# Fitting a minibinder around a tryptophan on an archaeal SRPBCC protein

A tryptophan projects from a helix of the target, an SRPBCC family protein from Archaea. Its indole ring offers broad faces for packing and an NH group for hydrogen bonding, and most of its neighbours are aromatic or aliphatic. Every structure and binding outcome described here came from computation, and nothing was tested in a laboratory.

Target sequence: MPKWEAPPITLRYNGIFDFDGMYAAVMDWAKNYGYKWMEKEWKHKVPSPKGAEQEIGWIIEKKVTDYVFHKIEFTIHTWEMQDVEVESNGKKKTLTTARLYIIINGTLEGDWQRRFTGKFGKMLGDWYYQFVAKKDFEGGQGDVLWYRMWDLHAILKTYFDMQSKRYAYKGYLGEG

Starting 67-residue minibinder: DREELRRRALELALEAAGQDNYADFSRFVRRALAEDGYSGDDIEEAMRYLRRSMLKAGFSKEELNLN

Modelled complex:
Amino acid sequence: MPKWEAPPITLRYNGIFDFDGMYAAVMDWAKNYGYKWMEKEWKHKVPSPKGAEQEIGWIIEKKVTDYVFHKIEFTIHTWEMQDVEVESNGKKKTLTTARLYIIINGTLEGDWQRRFTGKFGKMLGDWYYQFVAKKDFEGGQGDVLWYRMWDLHAILKTYFDMQSKRYAYKGYLGEG
Amino acid sequence: DREELRRRALELALEAAGQDNYADFSRFVRRALAEDGYSGDDIEEAMRYLRRSMLKAGFSKEELNLN
Repeated sequence: MPKWEAPPITLRYNGIFDFDGMYAAVMDWAKNYGYKWMEKEWKHKVPSPKGAEQEIGWIIEKKVTDYVFHKIEFTIHTWEMQDVEVESNGKKKTLTTARLYIIINGTLEGDWQRRFTGKFGKMLGDWYYQFVAKKDFEGGQGDVLWYRMWDLHAILKTYFDMQSKRYAYKGYLGEG
Repeated sequence: DREELRRRALELALEAAGQDNYADFSRFVRRALAEDGYSGDDIEEAMRYLRRSMLKAGFSKEELNLN
């Protein structure tokens, strides 16, 4: 069965960001483009007072055509993760401080219904890919997947530029 | 026209992917083209197109029920 794996997109950040906003934005993106969003796993550790360590996996997938399937996988690692209260325009907001590493993996799969099975079916499937599907698969649907991965990367970056001159740090709670 | 007929035949080939042999595959595609309103001559043109590309892809004449 045809399969293409895009070069992974990685993102590293250390500082204050809106984790809940980022989480919601990716889920909303998936809904808006008709992808199914699923949380694959969530592992949580508190190895020290400095903050939590988390490993989060998301699967974002779509049956793009009767033949082509998109799969986008997020692997998210956080270290020293803590809630931080900040003030913007007189309003208190809870943000997150952490060291963050995100990997976005994209996979393009053909014949996701597994219609080309058996002895004759395998020969037919090879013919179908080479003669019918290859140009659209590699050049059309593969390009769409690649642009989608970069679109997600751009969305994530908007939540990492949340530097504020008024934010709290190291869990020190000042006086009002 | 000929390009539209060929595109439809290729689309039907995907739908027929679950067939166990060429005879059943061919019967499915022919029936579906007839249901779409194509003439017998058009259907034979479409099937020649498919068979020609399958031969190029390594199918044998026996596998395509030729002869």

In the starting model, the binder surrounded this tryptophan, target Trp127, with Leu10 and Ala13 from helix 1, Leu50, Met54 and Ala57 from helix 3, and Phe59 from a loop. Binder Ser53 hydrogen-bonded to it. Tyr22 and Phe25, on binder helix 2, covered target Phe120, while binder Leu14 and Ala17 met the target loop bearing Arg115 and Phe116.

Each candidate was made from the best design so far and compared with it. Substitutions were carried forward only when the candidate came out ahead.

## E15Q + A57W

E15Q + A57W was expected to make little difference and was not kept. Binder position 15 only grazed target Arg115, whether as glutamate or glutamine. On helix 3, binder Ala57 had touched target Trp127, and the much larger tryptophan also reached target Asp126, Gln130 and Phe131. Covering more surface did not translate into better predicted binding.

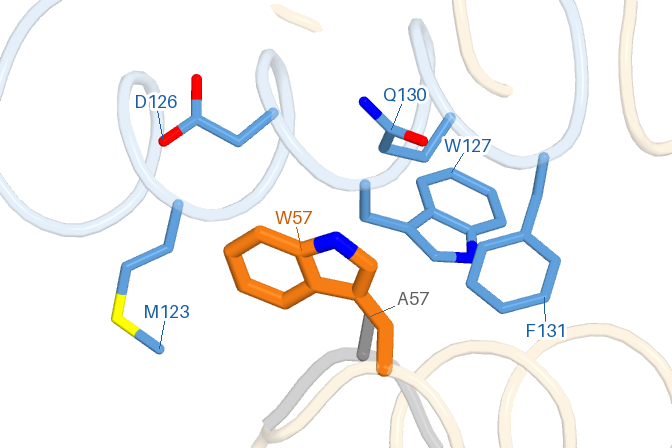
A57W, with the old side chain in gray, the new one in orange, and target Met123, Asp126, Trp127, Gln130 and Phe131 in blue. These views use one predicted model apiece and draw its polar contacts as dashes; a bond that most other predictions lack is treated as absent in the text.

## L50V + S53T

L50V + S53T was expected to help, and the candidate became the best design so far. Binder Val50 still rested against target Trp127, and Thr53 retained serine's hydrogen bond to that residue and its contact with target Phe131. Elsewhere, binder Ala13 gained target Tyr128, and binder Phe25 gained Trp127. Threonine adds a methyl group while preserving the hydroxyl, which may have allowed a snugger fit, but neither substitution was tried alone.

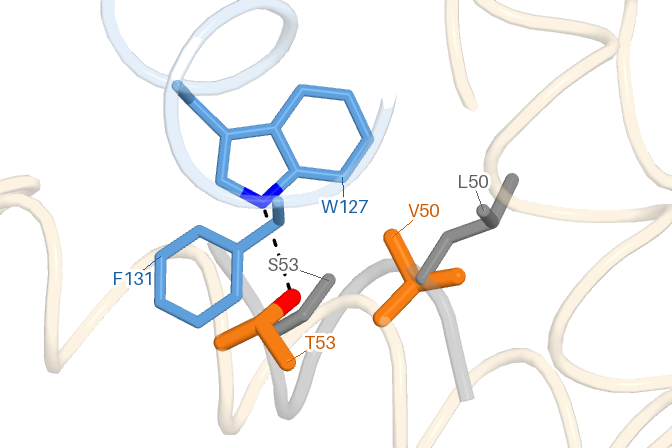
S53T and L50V beside target Trp127 and Phe131.

## Y22M + F59K

The pairing Y22M + F59K was expected to hurt badly. Binder Tyr22 had lain against target Phe120, and binder Phe59 against target Phe120, Met123 and Trp127. The candidate could not be placed reliably on the target, so its new contacts were unknown. Removing both aromatic rings while bringing a charge to a nonpolar patch was a plausible cause.

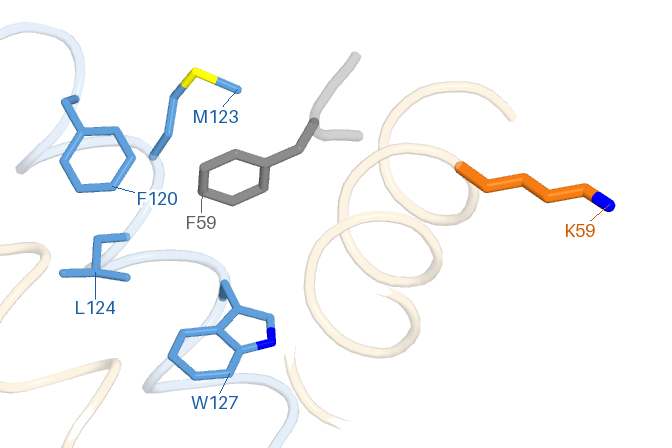
F59K, laid onto the earlier design's pose, with target Phe120, Met123, Leu124 and Trp127.

## Y22M + T53M

Y22M + T53M was also expected to hurt severely, and it yielded no trustworthy model of the complex. The binder again lost the ring that had met target Phe120. Methionine at binder position 53 was longer than threonine and lacked its hydroxyl for bonding to target Trp127. Either change could have been responsible.

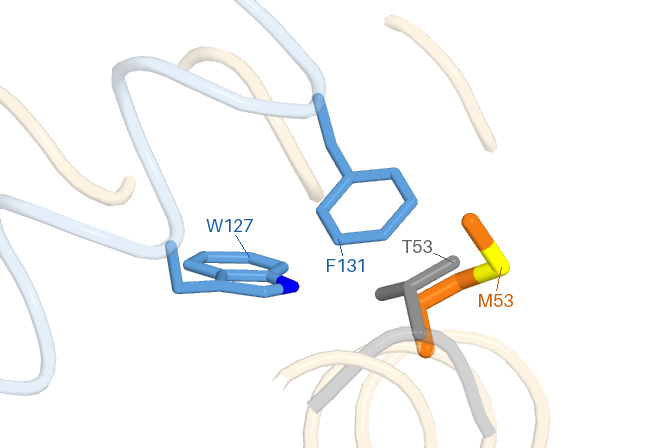
T53M next to target Trp127 and Phe131.

## L14R + A17E + T53F

Together, L14R + A17E + T53F were expected to do considerable harm, leaving the binding mode unresolved. Binder Leu14 had nestled among target Asp66, Tyr67, Phe116 and Tyr128, with a backbone hydrogen bond to target Arg115. Binder Ala17 had sat against Arg115 and Phe116. Charged groups are costly to strip of water and may have suited these close contacts poorly, while binder Phe53 gave up the hydroxyl facing target Trp127.

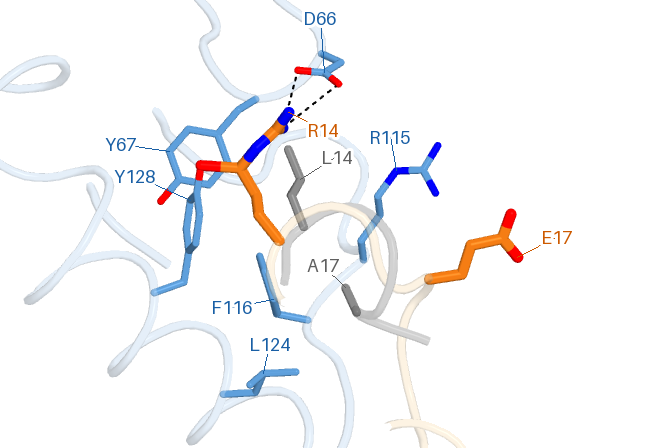
L14R and A17E among target Asp66, Tyr67, Arg115, Phe116, Leu124 and Tyr128.

## G18S + T53Q + E63F

The candidate with G18S + T53Q + E63F was expected to hurt binding greatly, and its position on the target was uncertain. In the binder's loops, Gly18 had only brushed target Arg115, and Glu63 had leaned on target Met123. Glutamine can form hydrogen bonds, but at binder position 53 its polar end may have extended too far to replace threonine beside target Trp127.

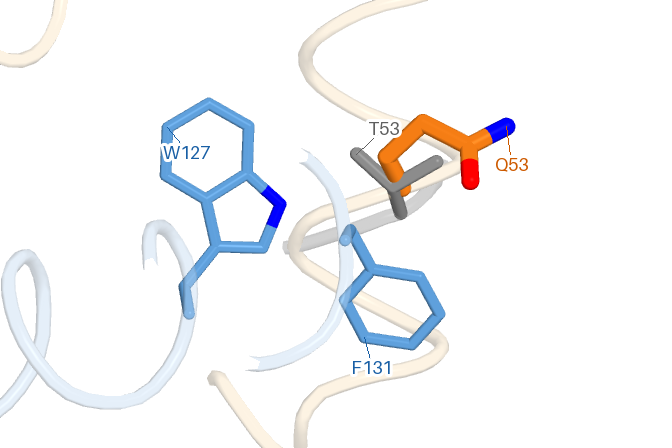
T53Q with target Trp127 and Phe131.

## G18H + T53D

G18H + T53D was expected to hurt by a wide margin, and no dependable arrangement emerged. Aspartate is close to threonine in size, but at binder position 53 it would have set a negative charge against target Trp127 and Phe131. Histidine also added bulk to the binder loop near target Arg115, so the cause remained ambiguous.

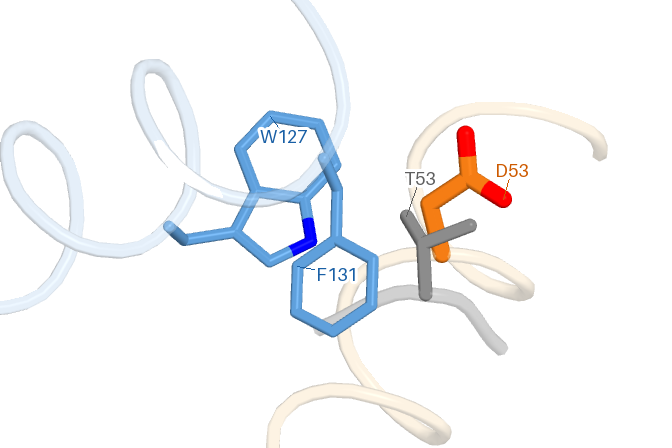
T53D alongside target Trp127 and Phe131.

## A13D + F25T

A13D + F25T was expected to hurt heavily. Binder Ala13 had fitted against target Trp127 and Tyr128, and binder Phe25 had spanned target Phe120, Leu124 and Trp127. Without a reliable model of the new complex, the likely explanation rested on chemistry: aspartate crowded a charge against aromatic rings, and threonine was too short to fill the space phenylalanine left.

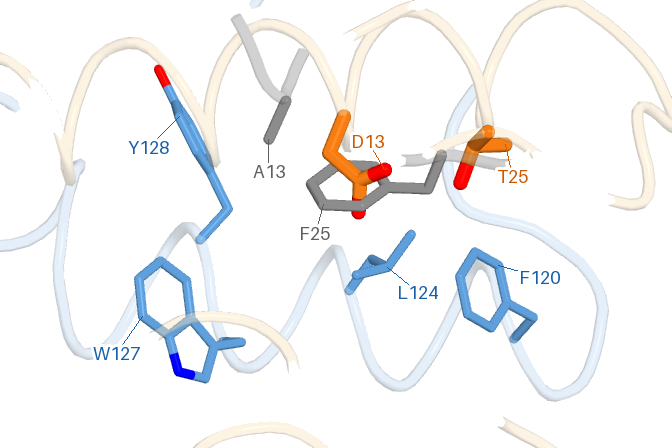
F25T and A13D facing target Phe120, Leu124, Trp127 and Tyr128.

## L14Y + F59W

L14Y + F59W was expected neither to help nor to hurt appreciably, and it was set aside. Binder Tyr14 kept leucine's neighbours, packing against target Arg115 and hydrogen-bonding to the backbone of target Asp66 in place of the earlier bond to Arg115. Binder Trp59 preserved phenylalanine's contacts and added target Leu124. Both positions appeared to have room for a larger aromatic side chain.

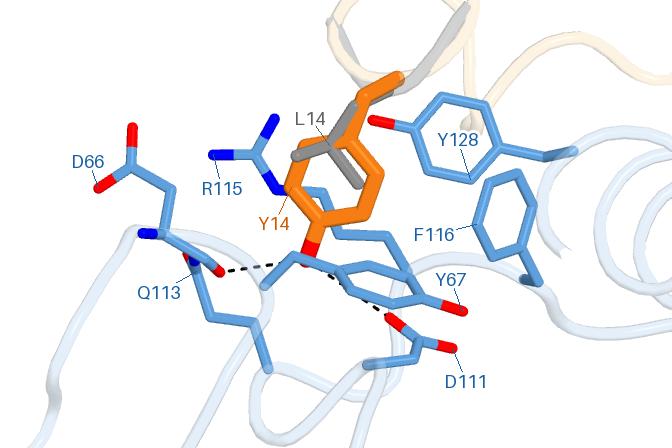
L14Y amid target Asp66, Tyr67, Arg115, Phe116 and Tyr128.

## G18P + K56E

G18P + K56E was expected to help, so both substitutions joined the best design so far. Binder Pro18 lightly touched target Arg115 and Thr117, and binder Glu56 lay against target Phe131 as lysine had. Binder Glu15 gained a backbone hydrogen bond to target Arg115. Proline restricts the backbone and may have steadied the loop after helix 1, although the charge reversal at position 56 could also have contributed.

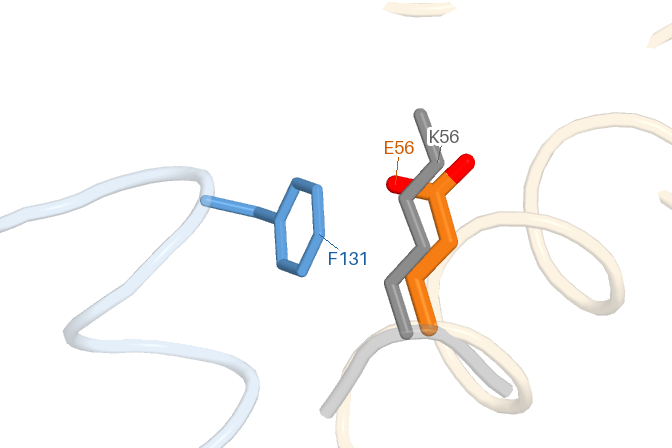
K56E beside target Phe131.

## L10E + N21S

L10E + N21S was expected to hurt substantially. Binder Leu10 had bridged target Trp127 and Val132, whereas glutamate reached only Val132. Binder position 21 stayed at the fringe of target Phe120, and a new contact between binder Ala57 and target Phe131 did not compensate. Lost nonpolar cover on the tryptophan was the likelier problem.

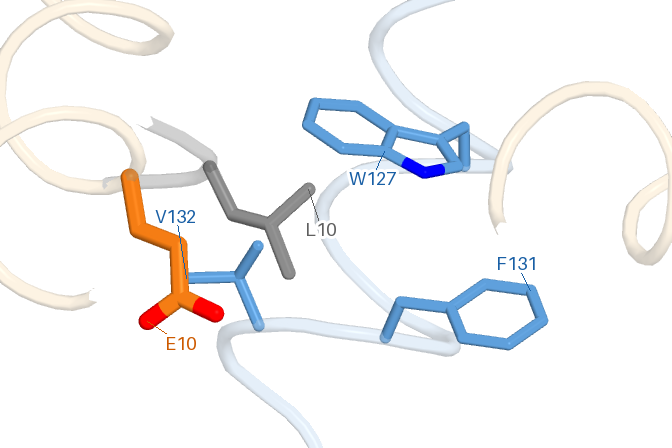
L10E near target Trp127, Phe131 and Val132.

## E11D + A13V + A17L

The combination E11D + A13V + A17L was expected to hurt sharply, and it gave no credible placement. Binder Glu11 had been peripheral to target Tyr128 and Val132. The binder's alanines had been closely engaged, Ala13 with target Trp127 and Tyr128, and Ala17 with target Arg115 and Phe116, including a backbone hydrogen bond to Arg115. Valine and leucine are nonpolar too, which suggested a shortage of room.

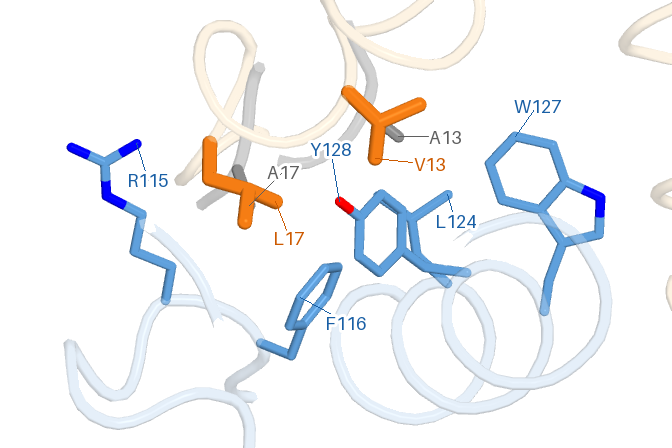
A13V and A17L with target Arg115, Phe116, Leu124, Trp127 and Tyr128.

## D20E + F59M

D20E + F59M was expected to hurt. Binder position 20 scarcely met target Phe120 before or after. Binder Met59 held on to target Phe120 and Met123 but lost Trp127, while binder Ala57 picked up target Phe131. A flexible chain may have filled this surface less well than a flat ring.

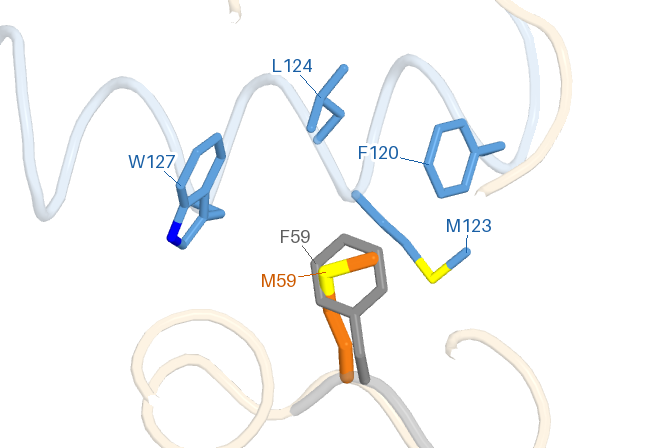
F59M against target Phe120, Met123, Leu124 and Trp127.

## L10E + E63D

L10E + E63D was likewise expected to hurt. Binder Glu10 again kept target Val132 and lost Trp127, and binder Phe25 also came away from that tryptophan. The shorter binder Asp63 only skimmed target Met123. A second setback with a different partner substitution strengthened the case against glutamate at position 10.

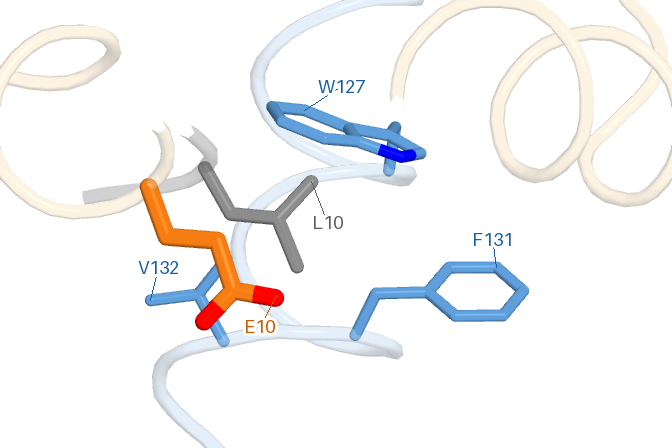
L10E with target Trp127, Phe131 and Val132.

## T53F + M54E

T53F + M54E was expected to hurt a great deal, and the modelled complex was too uncertain to read. Both binder residues had engaged target Trp127 from helix 3, Thr53 by hydrogen bonding and Met54 by packing. The substitutions probably reversed what each spot needed, putting a bulky ring in place of a small polar group and a charge in place of a nonpolar chain.

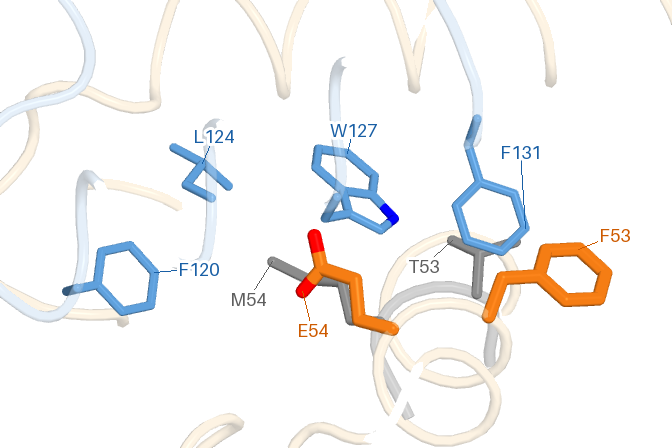
M54E and T53F, laid onto the earlier design's pose, with target Phe120, Leu124, Trp127 and Phe131.

## L10V + Y22V

L10V + Y22V was expected to hurt markedly, with no convincing fit to the target. Binder Leu10 had reached target Trp127 and Val132, and binder Tyr22 had reached target Phe120. Valine may have been too short for these contacts, and its branching near the backbone is also less favorable in helices.

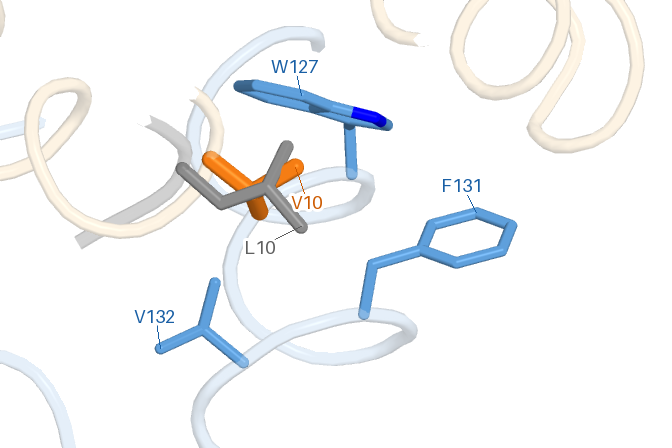
L10V beside target Trp127, Phe131 and Val132.

## A17G + Q19W + V50L

A17G + Q19W + V50L was expected to help, and all three were kept. Binder Gln19 had hardly reached target Phe120, but Trp19 packed against it, while binder Phe25 lost that contact. Binder Gly17 gave up alanine's packing and its backbone hydrogen bond to target Arg115, and binder Ala13 gained target Phe116. The restored binder Leu50 still met target Trp127. The new aromatic pairing was a plausible source of the gain, perhaps eased by glycine's flexibility, but its effect was not isolated.

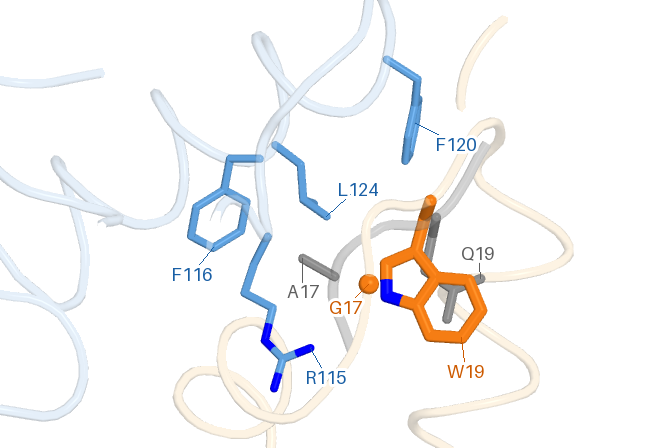
Q19W and A17G with target Arg115, Phe116, Phe120 and Leu124.

## The resulting design

The candidate that added A17G + Q19W + V50L was the best overall.

Final sequence: DREELRRRALELALEAGPWDNYADFSRFVRRALAEDGYSGDDIEEAMRYLRRTMLEAGFSKEELNLN

It differed from the start by A17G + G18P + Q19W + S53T + K56E. Together these substitutions were expected to help greatly, and the interface was predicted with confidence.

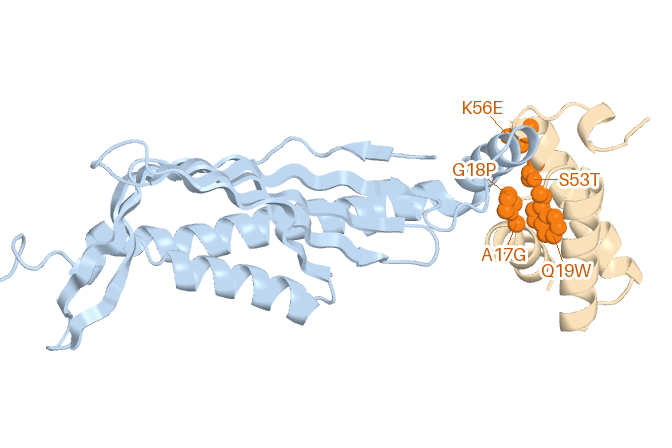
The whole final complex, with the target in pale blue, the binder in pale orange and the side chains that differ from the start as orange spheres.

## What this target wants from a binder

The predictions favored a nonpolar enclosure for target Trp127, built from binder Leu10, Ala13, Phe25, Met54, Ala57 and leucine or valine at position 50. Within it, they favored a small hydroxyl-bearing residue at position 53, with threonine in the best design. Around target Phe120 they favored aromatic rings, supplied by binder Trp19, Tyr22 and Phe59. Near target Arg115 and Phe116, they accepted leucine or tyrosine at binder position 14 and favored a very small residue at 17 followed by proline. Binder Glu56 and Glu63 showed that charge could be accommodated beside target Phe131 and Met123.

Because substitutions always came in groups, the lessons for single positions remain inferences. The predictions went against candidates that put charge at binder positions 10, 13, 14, 17, 53, 54 or 59, enlarged 13 or 17, shortened 10, removed the rings at 22, 25 or 59, or gave up the hydroxyl at 53.